The target was a response regulator from Chitiniphilus, possibly a single domain of it: MKRKVLIVEDNPDMLDCIAEELRYLGHDALLANGVPDALAHLANEPDIDLLLADLQLRAELNGEALARHALTMQPRLQVVIMSGFDASYLSEDGRQRFTLLRKPYSLEELNRVLSPAVPTP

The starting binder was a nanobody (VHH): QVQLVESGGGLVQAGGSLRLSCAASRSTARILLMGWYRQAPGKQRELVADILEPGGTYYADSVKGRFTIARDNAKNTAYLQMNSLKPEDTAVYYCNAIILRRGARELWGQGTQVTVSS

Backbone model:
Amino acid sequence: MKRKVLIVEDNPDMLDCIAEELRYLGHDALLANGVPDALAHLANEPDIDLLLADLQLRAELNGEALARHALTMQPRLQVVIMSGFDASYLSEDGRQRFTLLRKPYSLEELNRVLSPAVPTP
Amino acid sequence: QVQLVESGGGLVQAGGSLRLSCAASRSTARILLMGWYRQAPGKQRELVADILEPGGTYYADSVKGRFTIARDNAKNTAYLQMNSLKPEDTAVYYCNAIILRRGARELWGQGTQVTVSS
């Protein structure tokens, strides 16, 4: 199923690479190179299906804080956090609420997390 | 231009309280997010707390239950109430805001020293 995915990654080469992978898998990609761009998309674009955000953005603001704000702005959003680190780098609440996509990942792993999650209230 | 004016820091004994304020200069731009980062000597700057325009909040684990962020949208002002302060809270606290005009722009305050003595 085609999804609208907001990608948040501060490395521009990685951002472009992920966007190409999403398009190959048949999805639409909105690109953000950091939190300001991501919040602007969330404020201006309705019906985003999934946030795919790097946990480690610029040192000052992490992807978990962004994910919580994204859910406040668009409550039906599915959240996937990308990280080179394991789940222990997420807060306890984040480990229970967010899907972790560990880097490096395969295209199959990316495709799997892009599937709709089980709804939560 | 929108500027962030910070106030409220200082020296306080452990267990005490301080309240930081951050006001955006008169602006018609929508302010999506306001918050504070802090940087202790020799450490990287870290997010402390922030708050969205409609009221959603985030707190770092190290400050949950002790700090409260609030926002007065009519005054374009955020407040950070810091209770039960510990020496490890000693840092320069920087106000941060993300405004939306045609695109997004990030603003930083000059920083406010908070010192917690034991």

Numbering runs sequentially along each chain and follows no antibody scheme. All structures and binding effects here were computed rather than measured, and may be mistaken.

The site spanned two helical stretches of the target, V35 to N44 and A65 to M73, plus loop residues including R58 and E60. The binder's CDR3 lay against the first stretch, CDR2 covered the second, and CDR1 reached both. Each step modified the baseline, meaning the best design so far.

## Step 1: L33 and D50

Applied to the starting design, L33->M with D50->P strongly disfavored predicted binding. In CDR1, L33 had rested against target L39 and H69, while D50 in CDR2 had hydrogen-bonded to that histidine. The variant could not be placed reliably. Proline cannot make that side-chain bond and may distort a strand, although the two changes could not be judged separately.

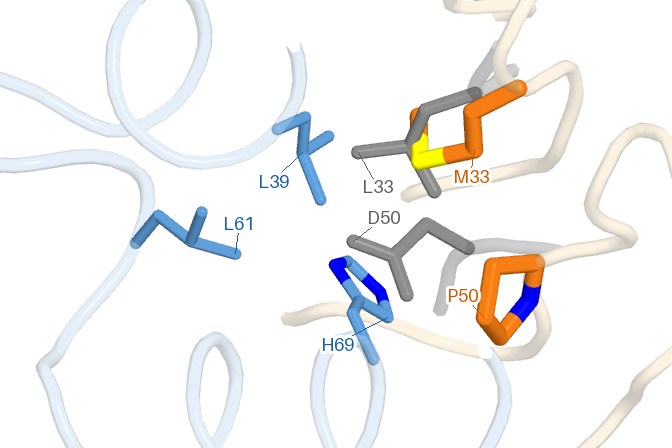
L33->M and D50->P near target L39 and H69, with old side chains gray, new ones orange and target residues blue. In every panel, a dashed line is a polar contact in that particular model; the text goes by what most predictions agree on, which may be fewer bonds.

## Step 2: D50

D50->N alone brought a large predicted loss, with no dependable binding pose. Asparagine is about the size of aspartate but uncharged. This suggested that the negative charge mattered beside target H69, since a carboxylate accepts strong hydrogen bonds and can stabilize a protonated histidine.

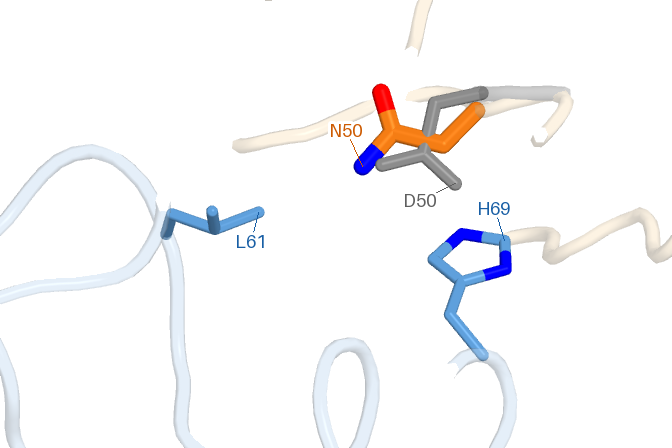
D50->N beside target L61 and H69.

## Step 3: R101

After R101->K, the binder was predicted to bind more tightly, and this became the baseline. Neither side chain at this CDR3 position touched the target consistently. Elsewhere, binder I98 gained contact with target L39, while binder R45 approached the like-charged target R58. The loop may have settled differently, but the contacts offered no clear explanation.

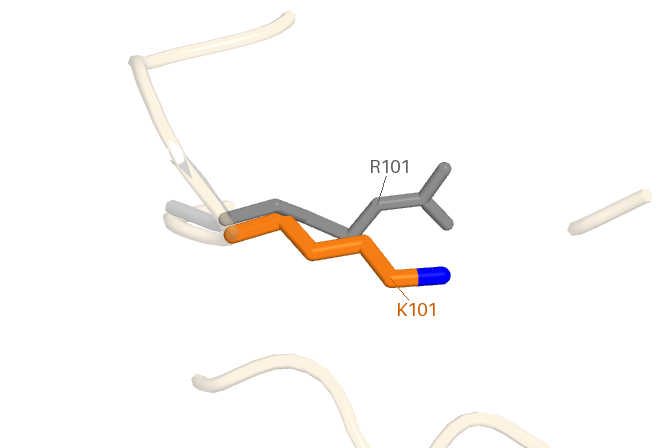
R101->K, with no target residue near enough to draw.

## Step 4: P54

P54->I left predicted affinity far below the baseline. The CDR2 proline had made no lasting target contact, yet the variant had no trustworthy pose. Removing proline frees the backbone, which might have unsettled the loop in this particular sequence.

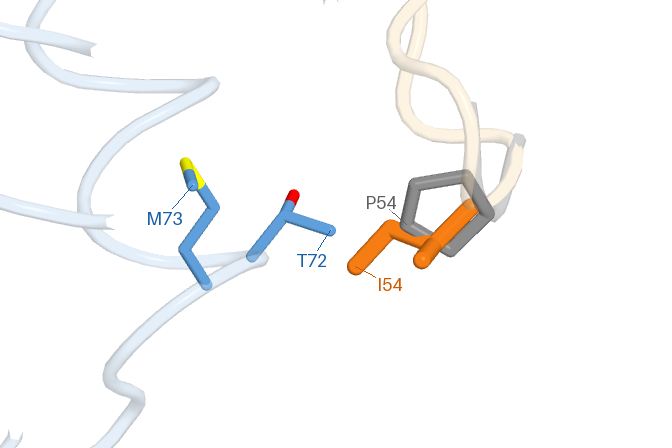
P54->I near target T72 and M73.

## Step 5: D50 and L52

The complex bearing D50->N and L52->I was modelled as much looser. The pose shifted, and N50 lost hold of target H69. In CDR2, L52 had spanned target H69, T72 and M73, whereas isoleucine reached only M73. Binder L33 also left H69. Since D50->N had already fared badly alone, the isoleucine's share was uncertain.

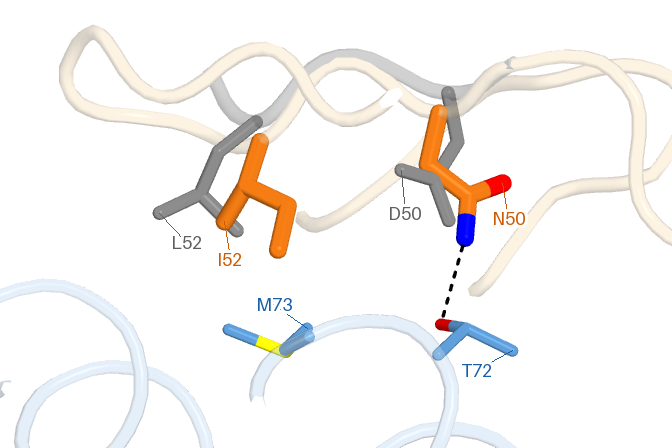
L52->I and D50->N, with target T72 and M73.

## Step 6: D50 and I98

Together, D50->Y and I98->L weighed heavily against binding in the prediction. The binder adopted a different pose, with Y50 against target V35 and P36 instead of H69. In CDR3, I98 had covered target V35, P36 and L39, while leucine met L39 and A40. Replacing a small acid with a bulky ring plausibly drove the rearrangement.

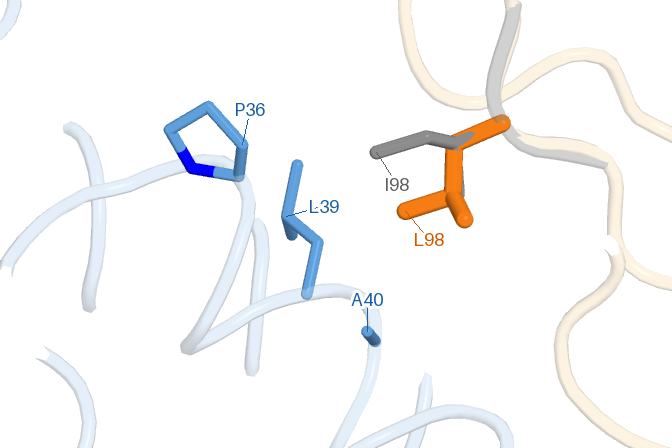
I98->L with target P36, L39 and A40.

## Step 7: D50 and G56

For D50->Y with G56->R, the computed consequence was a steep loss, and no convincing pose emerged. G56 in CDR2 had only grazed target H69 and T72. The pair removed the acid that bonded to H69 and added bulk and positive charge near target R68, and either could have hurt.

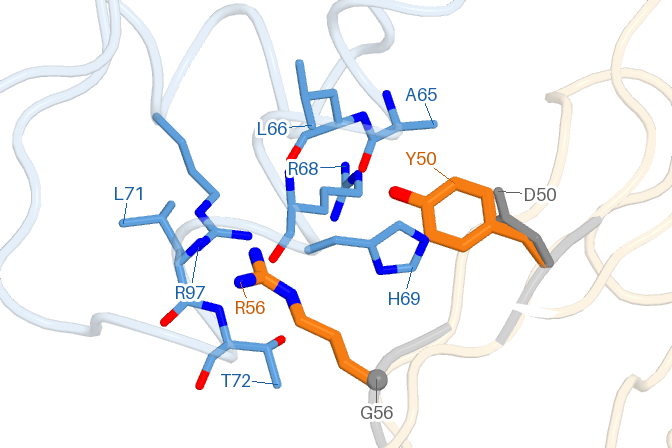
D50->Y and G56->R near target R68, H69 and T72.

## Step 8: Y58 and A104

With Y58->E and A104->P, the binder was expected to hold more tightly, and both changes were carried forward. In CDR2, Y58 had lain against target A65 and R68. Glutamate kept those contacts, reached H69 and formed a salt bridge with R68. In CDR3, proline extended alanine's contact with target P36 to include A40.

Charge pairing and a rigid nonpolar ring both seemed suited to their surroundings, though neither was tested alone. The gain came despite a lost hydrogen bond between binder Y37 and target N62.

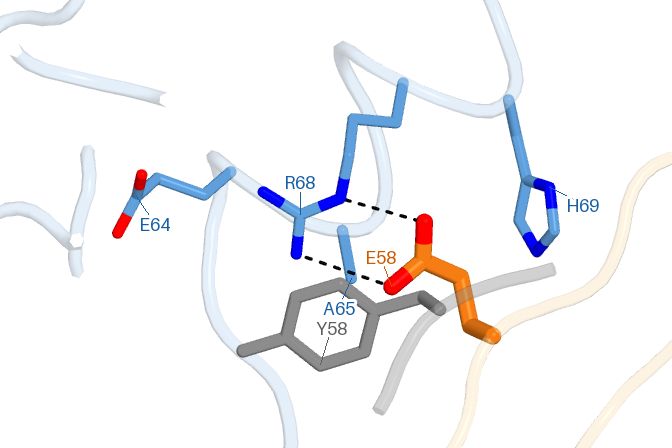
Y58->E among target A65, R68 and H69.

## Step 9: L32 and D50

Modelled affinity fell sharply with L32->I and D50->G, and the binder found no reliable placement. L32 in CDR1 had nestled against target L39 and A43. Isoleucine kept its nonpolar character, but glycine left no side chain to engage target H69, which might have accounted for the result by itself.

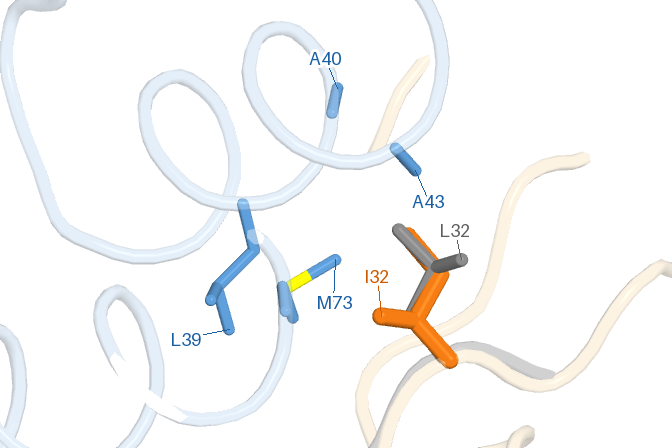
L32->I near target L39, A40 and A43.

## Step 10: P104

P104->M was predicted to give a looser complex. Methionine retained proline's contacts with target P36 and A40 and added D37, while binder I98 slipped off target L39. Reaching more of the surface was no advantage here, perhaps because a flexible side chain supported CDR3 less well than proline's ring.

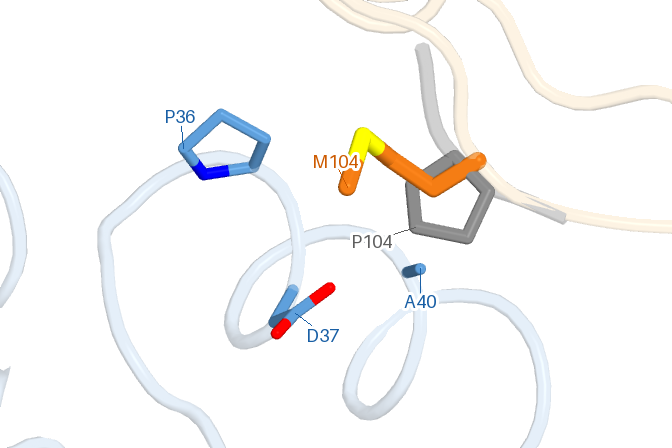
P104->M against target P36, D37 and A40.

## Step 11: G56 and I98

Applied to the baseline, G56->R with I98->H was predicted to be strongly unfavorable, leaving no credible pose. Histidine brought a polar ring to where isoleucine had covered the nonpolar target V35, P36 and L39. Arginine again replaced a glycine lying close to target H69 and T72. Either was a plausible mismatch.

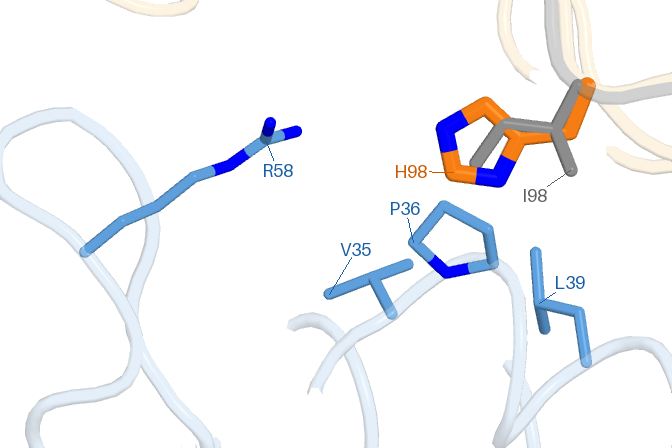
I98->H near target V35, P36 and L39.

## Step 12: I99

I99->T made essentially no difference to predicted binding and was not kept. Although its CDR3 neighbors both touched the target, neither isoleucine nor threonine did so persistently, which probably explained why a more polar residue was tolerated.

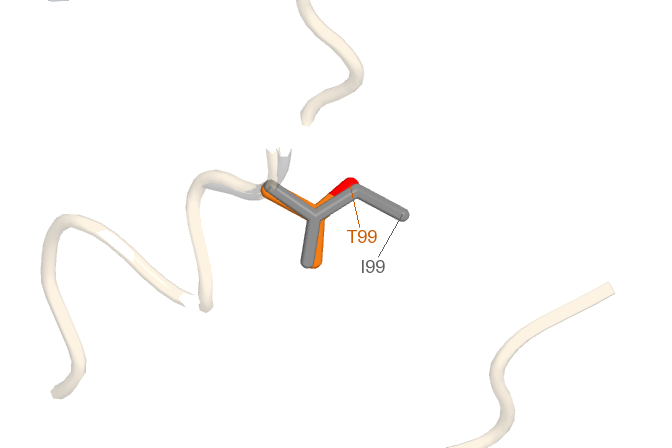
I99->T, with no target residue within drawing range.

## Step 13: L32

After L32->K, the binder was expected to bind far more loosely, and its position became uncertain. Leucine had covered target L39 and A43, neither of which can compensate for a buried charge. This single change suggested that the position needed a hydrophobic side chain.

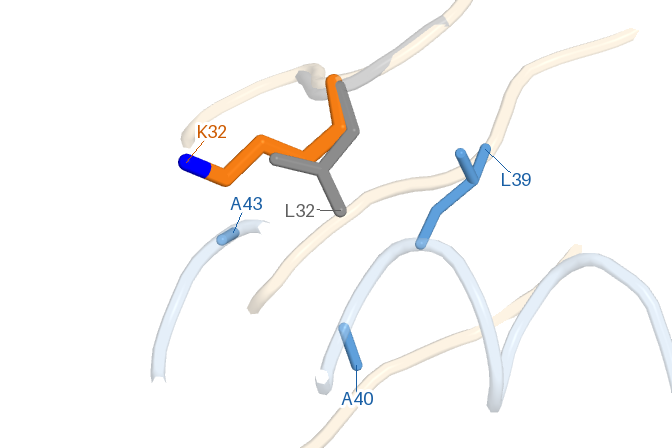
L32->K beside target L39, A40 and A43.

## Step 14: D50 and L100

D50->N with L100->I greatly diminished computed affinity. This time N50 did hydrogen-bond to target H69, though it lost aspartate's packing there. In CDR3, I100 touched target A40 just as leucine had. With so little else altered, the missing charge was again the likelier cause.

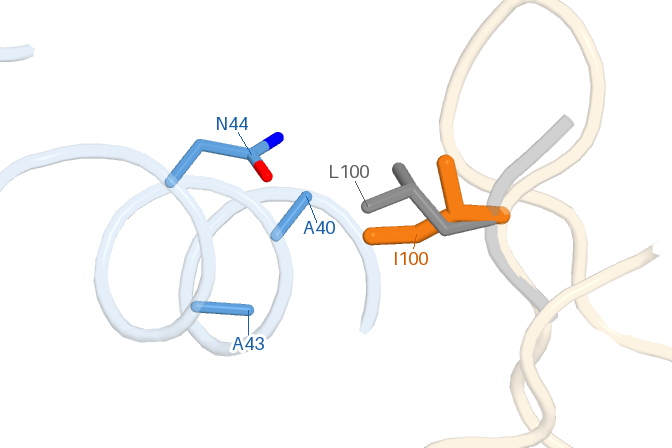
L100->I near target A40, A43 and N44.

## Step 15: G56 and E58

The complex carrying G56->T and E58->W was predicted to be far looser. Threonine made firmer contact with target T72 than glycine had. Tryptophan, however, kept only target A65, giving up H69 and the salt bridge to R68. That fitted a preference for an acid at binder position 58, although threonine may also have strained the loop.

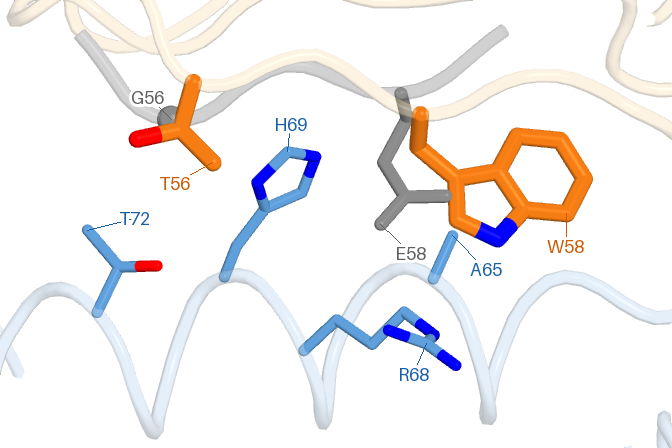
E58->W and G56->T with target A65, R68, H69 and T72.

## Step 16: E106

E106->V was neutral in the prediction, so glutamate stayed. This CDR3 residue exchanged a salt bridge with target R58 for nonpolar contact with target P36, and binder I98 lost touch with target L39. The bridge may have been worth little, as is common in solvent-exposed places, or the new packing may have offset it.

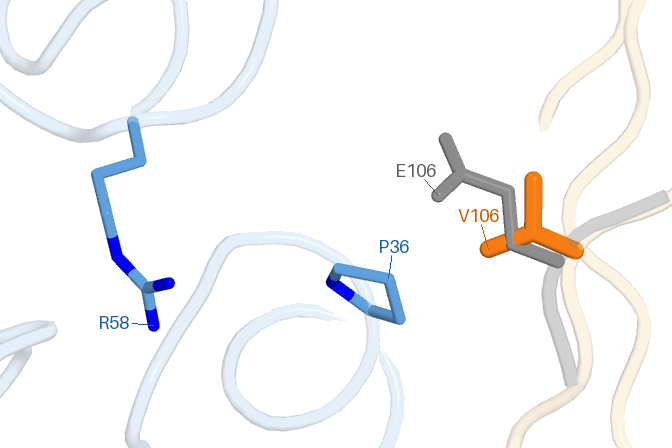
E106->V near target P36 and R58.

## Step 17: R30

R30->Y produced a predicted loss. The CDR1 arginine had only brushed target A43, and tyrosine made no sustained contact. Binder I98 again left target L39, but that had also happened in the neutral step 16, so the contacts did not account for the decline.

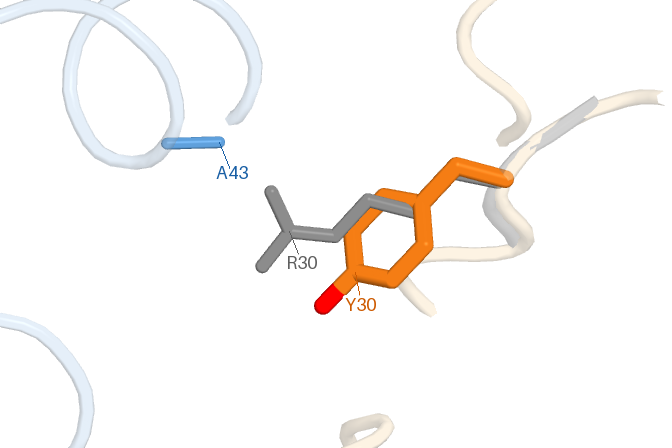
R30->Y near target A43.

## Step 18: D50 and I98

After D50->S and I98->M, binding was expected to be much weaker. Methionine preserved the contacts with target V35, P36 and L39, and framework residues Y37 and L47 gained contacts with target L61. Serine hydrogen-bonded to target H69 but no longer packed against it. As in step 14, a neutral hydrogen-bond partner appeared to be a poor substitute for aspartate.

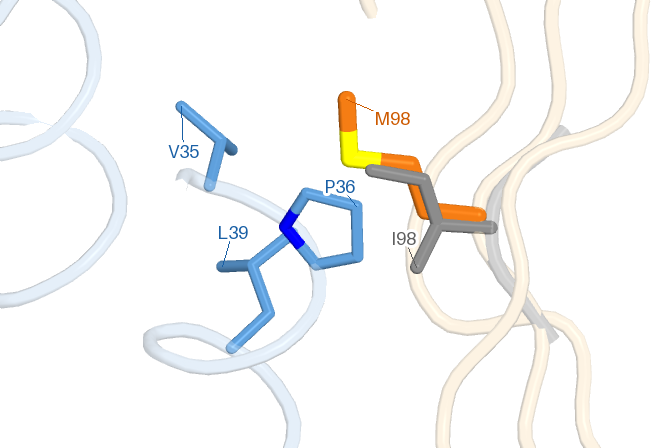
I98->M against target V35, P36 and L39.

## Step 19: P54 and R102

P54->I with R102->N improved predicted affinity, and both were kept. Proline had by now been skimming target T72, whereas isoleucine settled against T72 and M73, a reasonable home for a nonpolar side chain. CDR3 position 102 had no regular target contact before or after.

P54->I had fared very badly in step 4, so its effect seemed to depend on context. Binder E58 and P104, acquired since, may have steadied the complex, or N102 may have helped indirectly. No variant separated these possibilities.

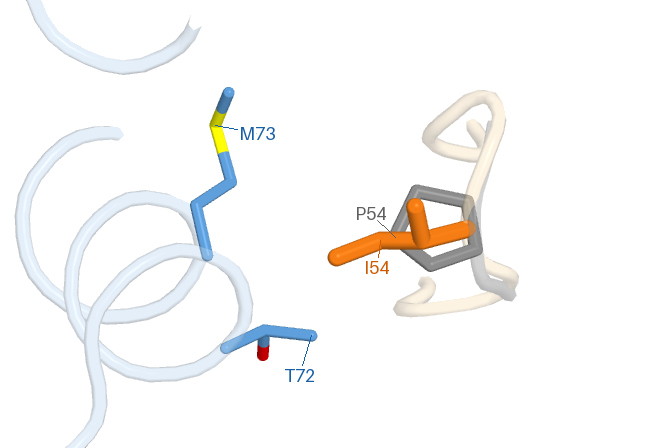
P54->I with target T72 and M73.

## The best design

The best design combined P54->I, Y58->E, R101->K, R102->N and A104->P. It was predicted to bind far better than the start, with a confidently modelled interface.

Its sequence was: QVQLVESGGGLVQAGGSLRLSCAASRSTARILLMGWYRQAPGKQRELVADILEIGGTEYADSVKGRFTIARDNAKNTAYLQMNSLKPEDTAVYYCNAIILKNGPRELWGQGTQVTVSS

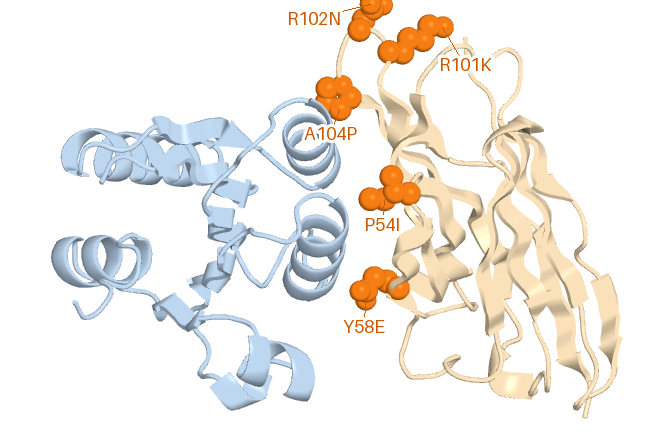
The final complex, with the target pale blue, the binder pale orange and side chains that differ from the start as orange spheres.

## What the target wants

The predictions favored acids facing target H69 and R68. Aspartate at binder position 50 had the strongest support, since every design that replaced it fared much worse, even when a hydrogen bond survived. Glutamate at 58 appeared to complement it by pairing with R68.

Around these, the predictions favored nonpolar coverage. Binder L32, L33, I98, L100 and P104 covered the target helix from V35 to A43, with proline preferred over methionine at 104. Binder L52 and, in the final context, I54 covered target T72 and M73. Positions 99 and 106 each tolerated a substitution.

The predictions argued against removing the acid at binder position 50, placing lysine at 32 or putting tyrosine at 30. Larger residues at 56, histidine at 98 and tryptophan at 58 also looked unpromising, though each was tested only alongside another change.